The target is a lipocalin-like domain-containing protein from Flavobacteriales.

Target sequence: MKTLFTTLSILLMAFTTNAQNTIQLSDFESIDNTSWKGTLTYTDYQSGDLETIDVSMQFKIERDKIITNIQYPYEPNKNYKGSVKIKKNGTYFGNEKVESFTEDNGEKVLVTSYRGKDNGRKANMYMTHTLTDTTYTVSKEVVYMDTKERLVRNTYNYKKIK

Starting nanobody, numbered sequentially along the chain: EVKLVESGGGLVQPGGSLRLSCAASGFTISSYVMGWYRQTPGKQRDLVADIDPDGDTDYGDSVKGRFTISRDNTKNTVYLQMNSLKPEDTAVYYCAAIQSRFTRDIYWGQGTQVTVSS

This is the structural model for those sequences.
């Protein structure tokens, strides 16, 4: 009795809080067949003004892919349907390196990164995905390689509708 | 200035083949996910194929086994080989350069028409 119950208790406690740099498709099973509505907020490059537009999005998981389908109601020619695979033993989210993944109190936080350009300047981009049962936020932070200046370029802010 | 120019579209009979090319200028494709999308009037752009910097590919279900995406980083060009073409492949085909799948940082070409008709 004591050994079995003690072992089970230790195992449960050992799995409650792990920060890690890998992900699995099973970490995201709850998003399958879900629909979301919200906003995209970004700074317009030319004017510098903060812009907010409506967006909607659906997730579907098919075999090894997370399929995204994004609608921009006032810019429908920008509507986008694509997919992402978890690659390289869970260290990549599509083409983006997994920096961290945590789960605590029903909140999942995935941070990924990629290198690119923002407004013509070389930068490291950090994507922060924050997921709960009813909300999903993804933000792009730009860190310029020359000045180390940081800014949040855009934020998608969703609420689940299905 | 960033530019993507598609070529190789046209009219072809069912069962035929076409090869699309997309030449990039103003940036190098080597660090981008490069892709082909297609659109018919009144519908959204659908993924046909993409290829990441590591050479890993993804295909839309309706084109798997018939279409092949490839990239030549030395020519700054991405290709779509389309075999066994069907009437339902008729669309405008767009080249895309994608930095992230969750942002608006997508460079689009102006498109090339592919028409598959009997």
């Amino acid at each position: 009795m004591k050994t079995l119950f003690t072992t089970l208790s230790i195992l449960l406690m050992a799995f409650t809080t792990n920060a890690q740099n890998t992900i699995q498709l099973s970490d995201f099973e709850s998003i399958d067949n879900t629909s979301w509505k919200g906003t995209l907020t970004y700074t317009d490059y030319q004017s510098g003004d903060l812009e907010t537009i409506d967006v909607s999005m659906q997730f579907k998981i098919e075999r090894d892919k997370i399929i995204t389908n994004i609608q921009y109601p006032y810019e429908p020619n920008k509507n986008y349907k694509g997919s992402v695979k978890i690659k390289k033993n869970g260290t990549y989210f599509g083409n983006e390196k997994v920096e961290s993944f945590t789960e605590d109190n029903g909140e999942k936080v995935l941070v990924t990164s990629y290198r690119g350009k923002d407004n013509g300047r070389k930068a490291n981009m950090y994507m922060t995905h924050t997921l709960t049962d009813t909300t999903y936020t993804v933000s792009k932070e730009v860190v310029y390689m020359d000045t180390k200046e940081r800014l949040v370029r855009n934020t998608y802010n969703y609420k689940k509708i299905k | 200035e960033v530019k993507l120019v598609e070529s190789g579209g046209g009219l072809v009979q069912p069962g035929g083949s076409l090869r699309l090319s997309c030449a990039a200028s103003g940036f190098t494709i080597s660090s981008y996910v490069m892709g082909w999308y297609r659109q018919t009037p009144g519908k959204q752009r659908d993924l046909v194929a993409d290829i990441d910097p590591d050479g890993d590919t993804d295909y839309g279900d309706s084109v798997k086994g018939r279409f092949t995406i490839s990239r030549d980083n030395t020519k700054n060009t991405v290709y779509l080989q389309m075999n066994s073409l069907k009437p339902e492949d008729t669309a405008v085909y767009y080249c895309a350069a994608i930095q992230s799948r969750f942002t608006r940082d997508i460079y689009w070409g102006q498109g090339t028409q592919v028409t598959v008709s009997s």

Every structure here is modeled, and every verdict on binding is a prediction drawn from those models rather than a measurement.

The first round makes D58S in the binder's CDR2 loop and D105L in CDR3, and predicted affinity falls sharply. D58 forms a salt bridge with target K65 and a hydrogen bond with target S83, while D105 pairs with target K140. Neither serine nor leucine can balance a lysine's charge. That may explain the loss, but the variant has no reliable pose to inspect. The starting design remains the parent sequence, on which new mutations are made.

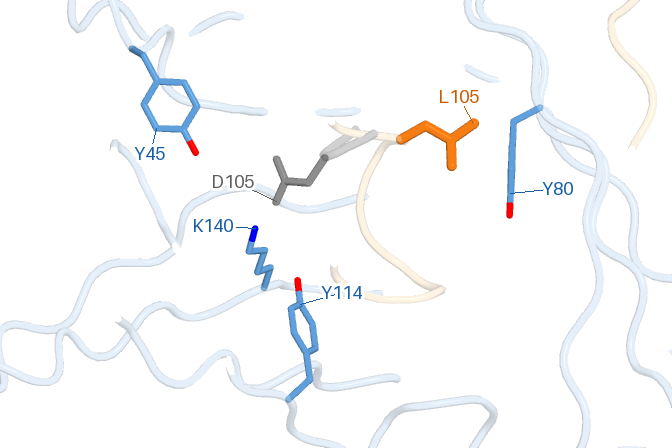
D105L laid onto the parent's pose near target Y45, Y80, Y114 and K140, with the old side chain gray, the new one orange and target residues blue. The close-ups each come from a single predicted structure, whose polar contacts are dashed; the text goes by what most predictions agree on, which may be fewer bonds.

Round 2 combines S31D in CDR1 with I98V, S100K and D105Y in CDR3, giving a much poorer predicted binder. In the parent, S31 and I98 only graze the target, but S100 hydrogen-bonds to target E96 and rests against target Y114. A lysine might seem a good partner for E96, yet it arrives along with the loss of the charge at 105. The variant cannot be placed with confidence, and no single mutation can be blamed.

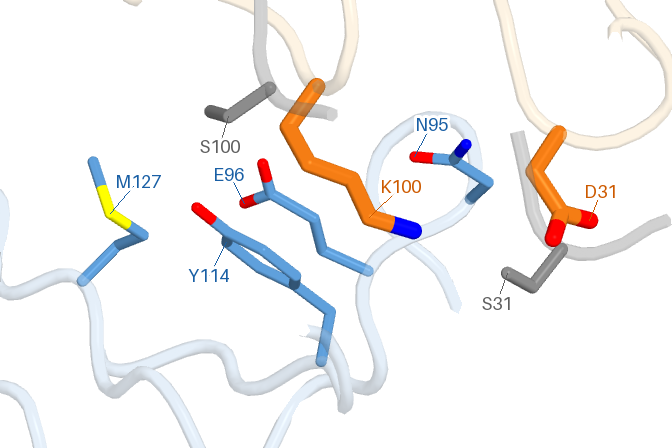
S100K and S31D, with target N95, E96, Y114 and M127.

With R101H and T103Y in CDR3, round 3 leaves predicted affinity about the same. Histidine gives up the arginine's contacts with target S83 and V84, instead hydrogen-bonding to target Y80 and touching G82. The larger tyrosine at 103 keeps target M127, reaches V138 and Y156, and hydrogen-bonds to H129. Gains and losses may cancel, and the parent sequence stays.

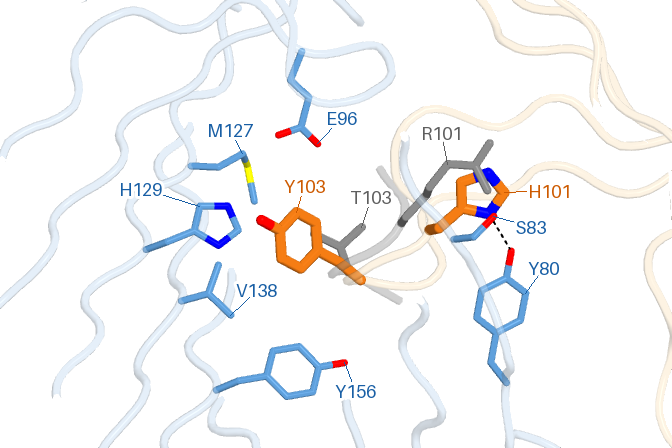
T103Y and R101H, with target Y80, S83, M127, H129, V138 and Y156.

Round 4 changes one CDR3 residue, F102R, and is computed to be unfavorable. The phenylalanine sits against target T68, F93 and H129. Arginine occupies the same area, even adding a contact with target F59 and a hydrogen bond to T68. The likely problem is the cost of pulling a charged group out of water into largely aromatic surroundings.

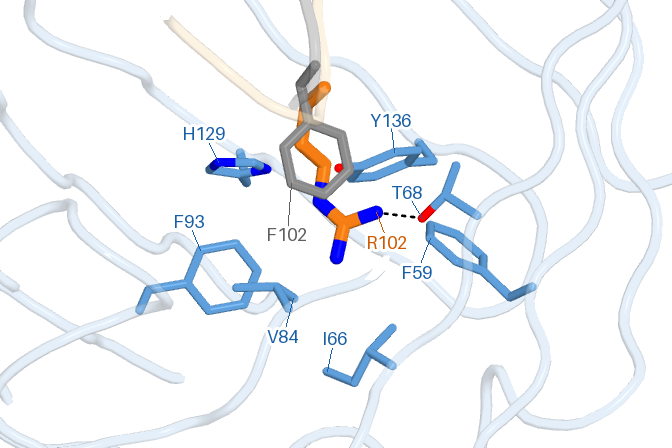
F102R among target F59, I66, T68, V84, F93, H129 and Y136.

R101W and R104H, the CDR3 pair in round 5, make little difference to predicted affinity. Tryptophan lies against target Y80, G82 and V84. At 104, arginine had touched target L40, hydrogen-bonded to Y42 and paired with E75, but it also sat near the positive K78. Histidine only brushes its neighbors, so relief from that repulsion may offset some lost attraction. Neither mutation is kept.

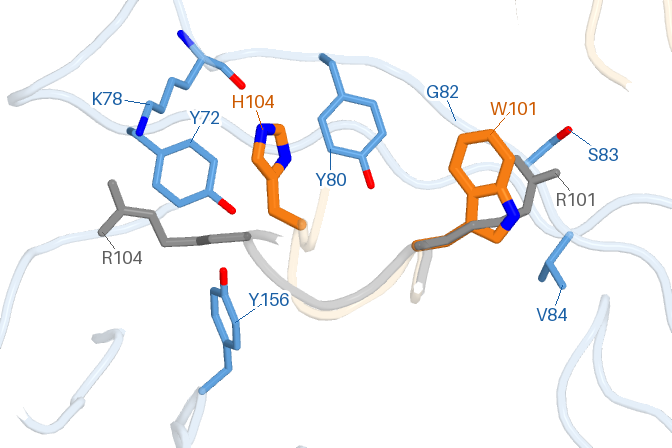
R101W and R104H, with target Y72, K78, Y80, G82, V84 and Y156.

Round 6 brings D56Y and D58L in CDR2 together with Q99D and D105I in CDR3, and predicted affinity falls steeply. The three aspartates had paired with target K87, K65 and K140, respectively, and Q99 had rested on target Y114. No dependable pose emerges. Offering hydrophobic groups to those lysines is a plausible cause, though the new charge at 99 could also contribute.

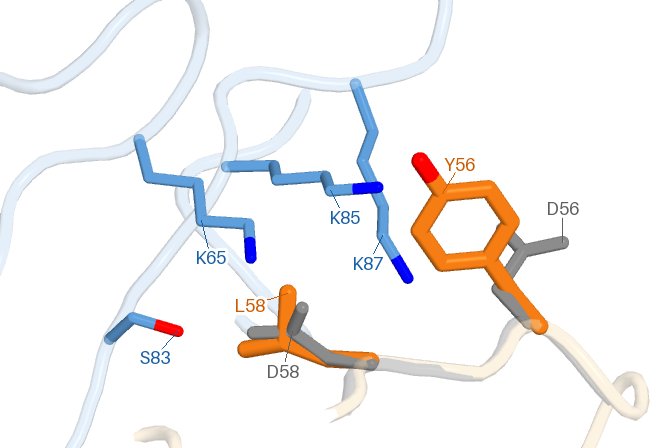
D58L and D56Y laid onto the parent's pose, with target K65, S83, K85 and K87.

In round 7, R101Y and R104Y are computed to be roughly neutral. Binder Y101 contacts target G82 and S83, with its backbone hydrogen-bonded to Y80. Binder Y104 trades the arginine's salt bridge for packing against target Y72, K78 and Y80. Both positions apparently tolerate an aromatic ring, but the parent sequence is unchanged.

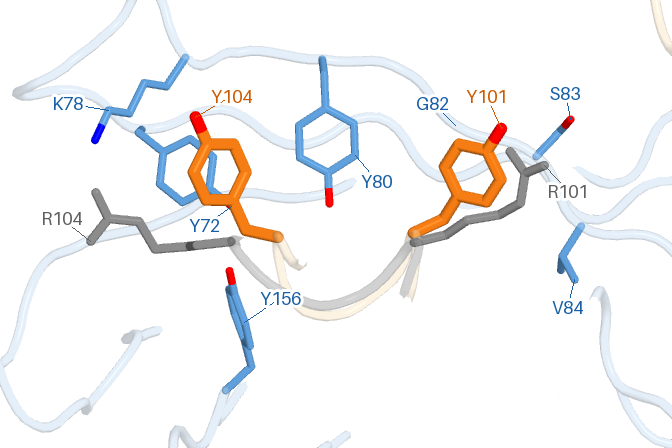
R101Y and R104Y, with target Y72, K78, Y80, G82 and S83.

Round 8 puts V33L in CDR1 alongside S100V, R104K and D105Q in CDR3, and the result is a far poorer predicted binder. V33 had leaned on target N95. Valine at 100 cannot make serine's side-chain hydrogen bond to target E96, and glutamine at 105 cannot form a salt bridge with target K140, although lysine preserves the charge at 104. Without a trustworthy pose, these effects cannot be separated.

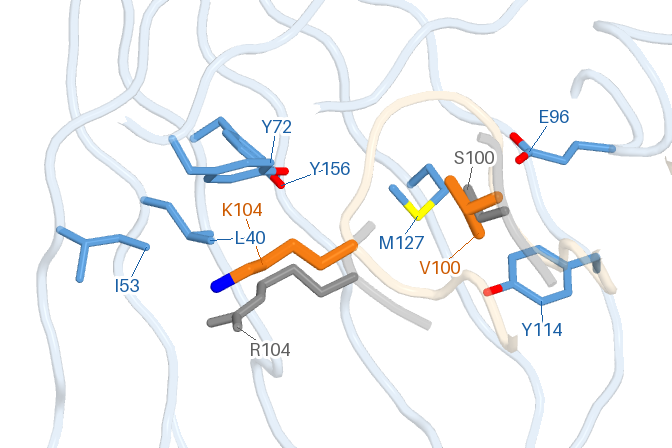
R104K and S100V, with target L40, I53, Y72, E96, Y114, M127 and Y156.

Round 9 makes the single CDR3 mutation I98L, and predicted affinity rises. Direct contacts do not explain it: isoleucine only grazes target Y80, and leucine has no lasting partner. Next door, however, binder Q99 gains hydrogen bonds to target N95 and the backbone of K117. Binder K64 also stops crowding the like-charged target K65, while binder D56 and D58 lose some packing. The new shape may help the loop settle differently. I98L joins the parent sequence.

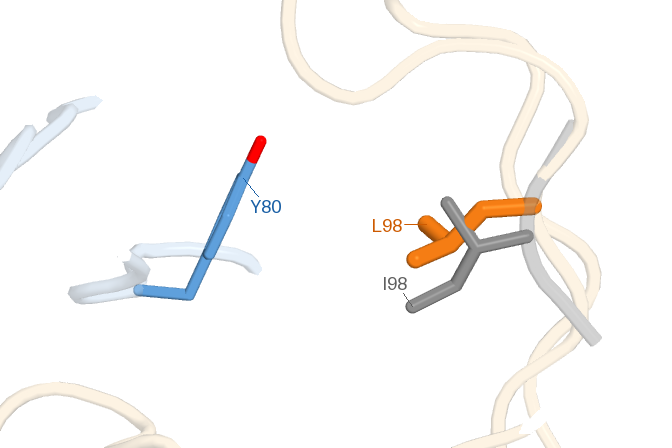
I98L beside target Y80.

D56Y in CDR2 and S100M in CDR3 follow in round 10, and the pair is computed to be strongly unfavorable. D56 now only skims target K87, whereas S100 still hydrogen-bonds to target E96 and contacts Y114. A nonpolar methionine may be a poor match for that glutamate, but the variant's placement is uncertain and the tyrosine could be responsible too.

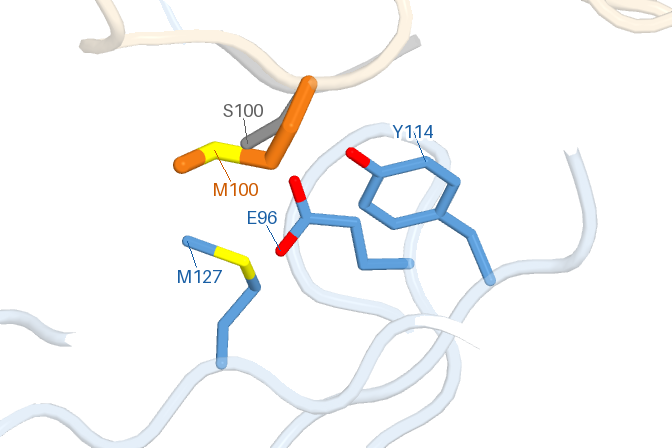
S100M, with target E96, Y114 and M127.

Round 11 pairs V33I in CDR1 with R104Y in CDR3 and yields a better predicted binder. Position 33 touches target N95 lightly before and after. At 104, tyrosine keeps the contact with target L40 and a backbone hydrogen bond to Y156, while adding packing against Y42, I53, Y72 and K78. The salt bridge to target E75 gives way to hydrogen bonds with both E75 and K78.

A neutral ring tipped with a hydroxyl seems well suited to this mix of hydrophobic residues and opposite charges. Still, V33I comes with it, and R104Y brought no net gain in round 7, with a different companion and parent. Both mutations are carried forward.

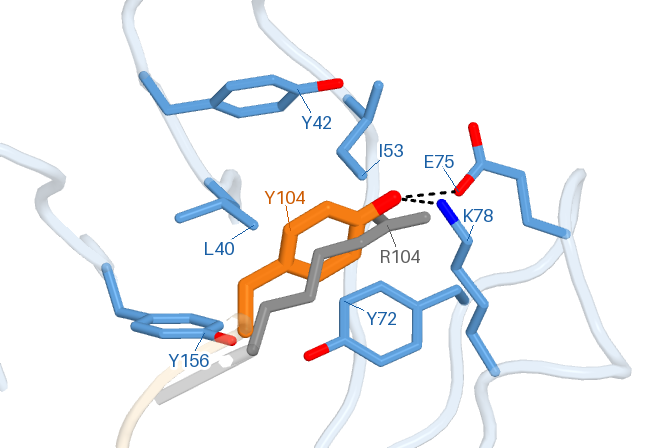
R104Y among target L40, Y42, I53, Y72, E75, K78 and Y156.

Round 12 tries D52S alone in CDR2, and predicted affinity falls. The aspartate's salt bridge with target K87 is replaced by a faint contact with target N95. Binder Y37 and L98 also slip off target Y80, and binder P53 off N95. New polar contacts elsewhere, including binder D61 with target R63, apparently do not make up the difference.

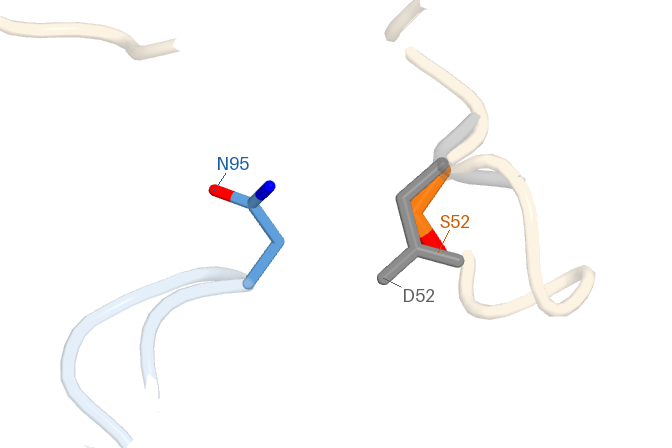
D52S near target N95, with the old binder laid onto the new pose.

In round 13, P53S in CDR2 joins R101W, F102L and Y104H in CDR3, and predicted affinity falls a long way. Tryptophan finds packing against target T68, S83, V84 and F93, but the other positions loosen. Serine loses the proline's contact with target N95, and leucine makes only glancing contacts where phenylalanine met target V84, F93 and H129. Histidine retains target L40 and Y72 but none of the tyrosine's hydrogen bonds. Shrinking the aromatic side chains at 102 and 104 is a likely contributor.

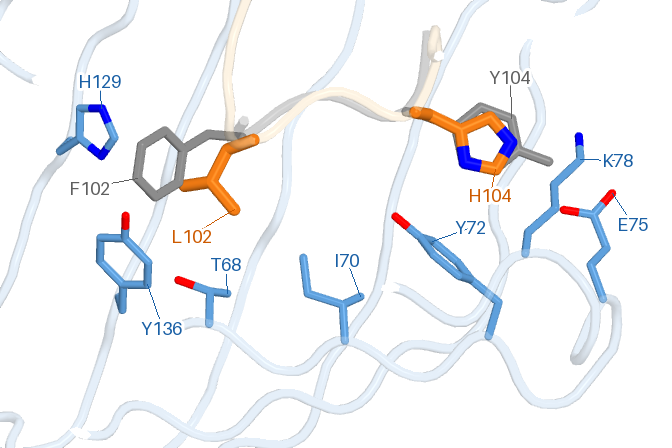
Y104H and F102L, with target T68, I70, Y72, E75, K78, H129 and Y136.

P53T and R101Y in round 14 give a predicted binder on a par with the parent sequence. Threonine touches target N95 more lightly than proline does. Tyrosine keeps the packing against target S83 and V84 while dropping the arginine's hydrogen bonds to Y80 and S83, which suggests those bonds are dispensable. The parent is retained.

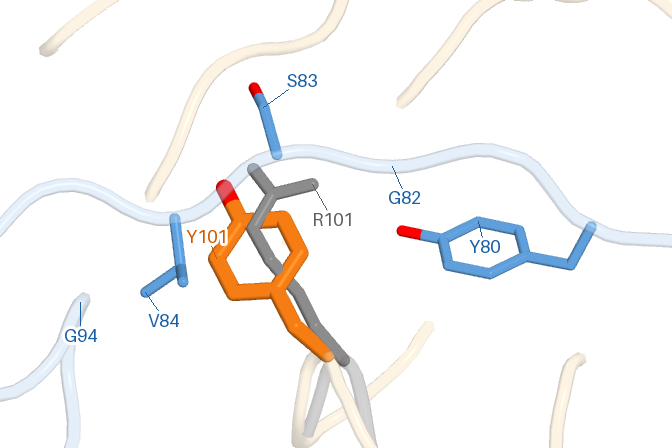
R101Y, with target Y80, G82, S83, V84 and G94.

Round 15 spreads S31G, D50T, Q99F and D105G across all three CDRs and is computed to be highly unfavorable. S31 and D50 have only marginal contacts, but Q99 rests on target Y114 and hydrogen-bonds to the backbone of K117. D105 pairs with target K140, although it also lies near target D118. Lost polar contacts and the flexibility of the new glycines could both matter, but there is no reliable pose to confirm either.

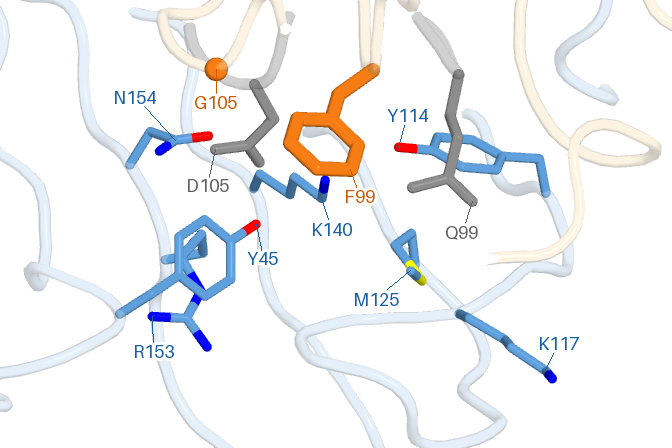
Q99F and D105G, with target Y45, Y114, K117, M125, K140, R153 and N154.

The lone CDR2 mutation P53E in round 16 makes a poorer predicted binder. Proline sits against target N95, which glutamate hardly reaches. Binder R101 loses its packing on target S83, though contacts appear elsewhere. Threonine loosened the N95 contact in round 14 without a net penalty, so glutamate's charge, between binder D52 and D54, may be the greater problem.

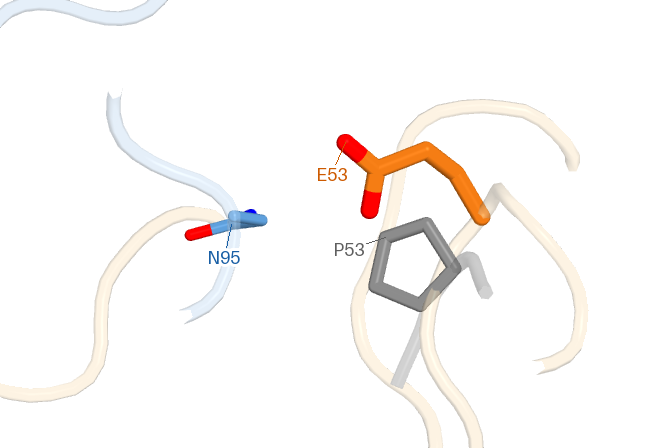
P53E beside target N95.

Round 17 combines D52S in CDR2 with L98S, S100R and R101Y in CDR3, and predicted affinity rises. The serines have no persistent contacts, giving up target K87 and Y80, respectively. Arginine at 100 turns the hydrogen bond with target E96 into a salt bridge and stretches along Y114 and M127. Tyrosine at 101 lies against target V84, G94 and N95. In the framework, binder R45 and L47 form backbone-to-backbone hydrogen bonds with target K81, while in CDR3 D105 loses target K140 and F102 loses target H129.

R100 is an appealing explanation, but no variant isolates it, and lysine there did not rescue round 2. D52S alone was computed to be unfavorable, and R101Y appeared in two neutral rounds, so the gain can be assigned only to the combination. All four mutations are kept.

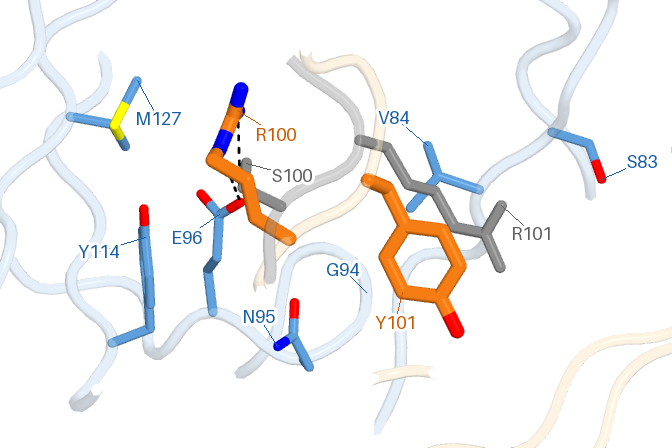
R101Y and S100R, with target S83, V84, G94, N95, E96, Y114 and M127.

This is the best design overall and a far better predicted binder than the start, with a confidently modeled interface. It differs from the starting nanobody by V33I, D52S, I98S, S100R, R101Y and R104Y.

Final sequence: EVKLVESGGGLVQPGGSLRLSCAASGFTISSYIMGWYRQTPGKQRDLVADISPDGDTDYGDSVKGRFTISRDNTKNTVYLQMNSLKPEDTAVYYCAASQRYFTYDIYWGQGTQVTVSS

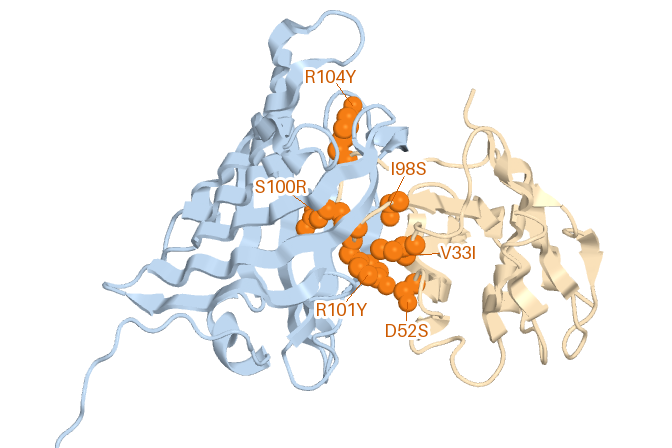
The whole final complex, with the target pale blue, the binder pale orange and side chains that differ from the start as orange spheres.

Against this target, the predictions favor an aromatic-rich CDR3 with well-placed polar groups. Binder position 104 suits a tyrosine that packs among target L40, Y42, I53 and Y72 while hydrogen-bonding to E75 and K78. Position 102 favors phenylalanine, which ends up against target T68, S83 and V84. Position 101 is more permissive, accepting arginine or several aromatic rings. In the best design, Q99 supplies hydrogen bonds and a long, positive side chain at 100 meets target E96, while position 98 seems to act indirectly.

Outside CDR3, the models favor acidic side chains facing the target's basic patch: binder D54 with target K88, D58 with K65 and K85, and D61 with R63 and K65. The framework takes part as well, with binder R45 and L47 bonding to the backbone of target K81, and Q44 and W108 joining CDR3's I106 around target Y80.

The predictions argue against arginine at binder position 102 and glutamate at 53, and less directly against shrinking 102 and 104 together or removing several interface aspartates at once. Every variant that replaces binder D105 is a far poorer predicted binder, so keeping it is prudent, although it is never mutated alone and its salt bridge is absent from the final model. Removing binder D52 is computed to be unfavorable by itself and is tolerated here only alongside the changes at 98, 100 and 101.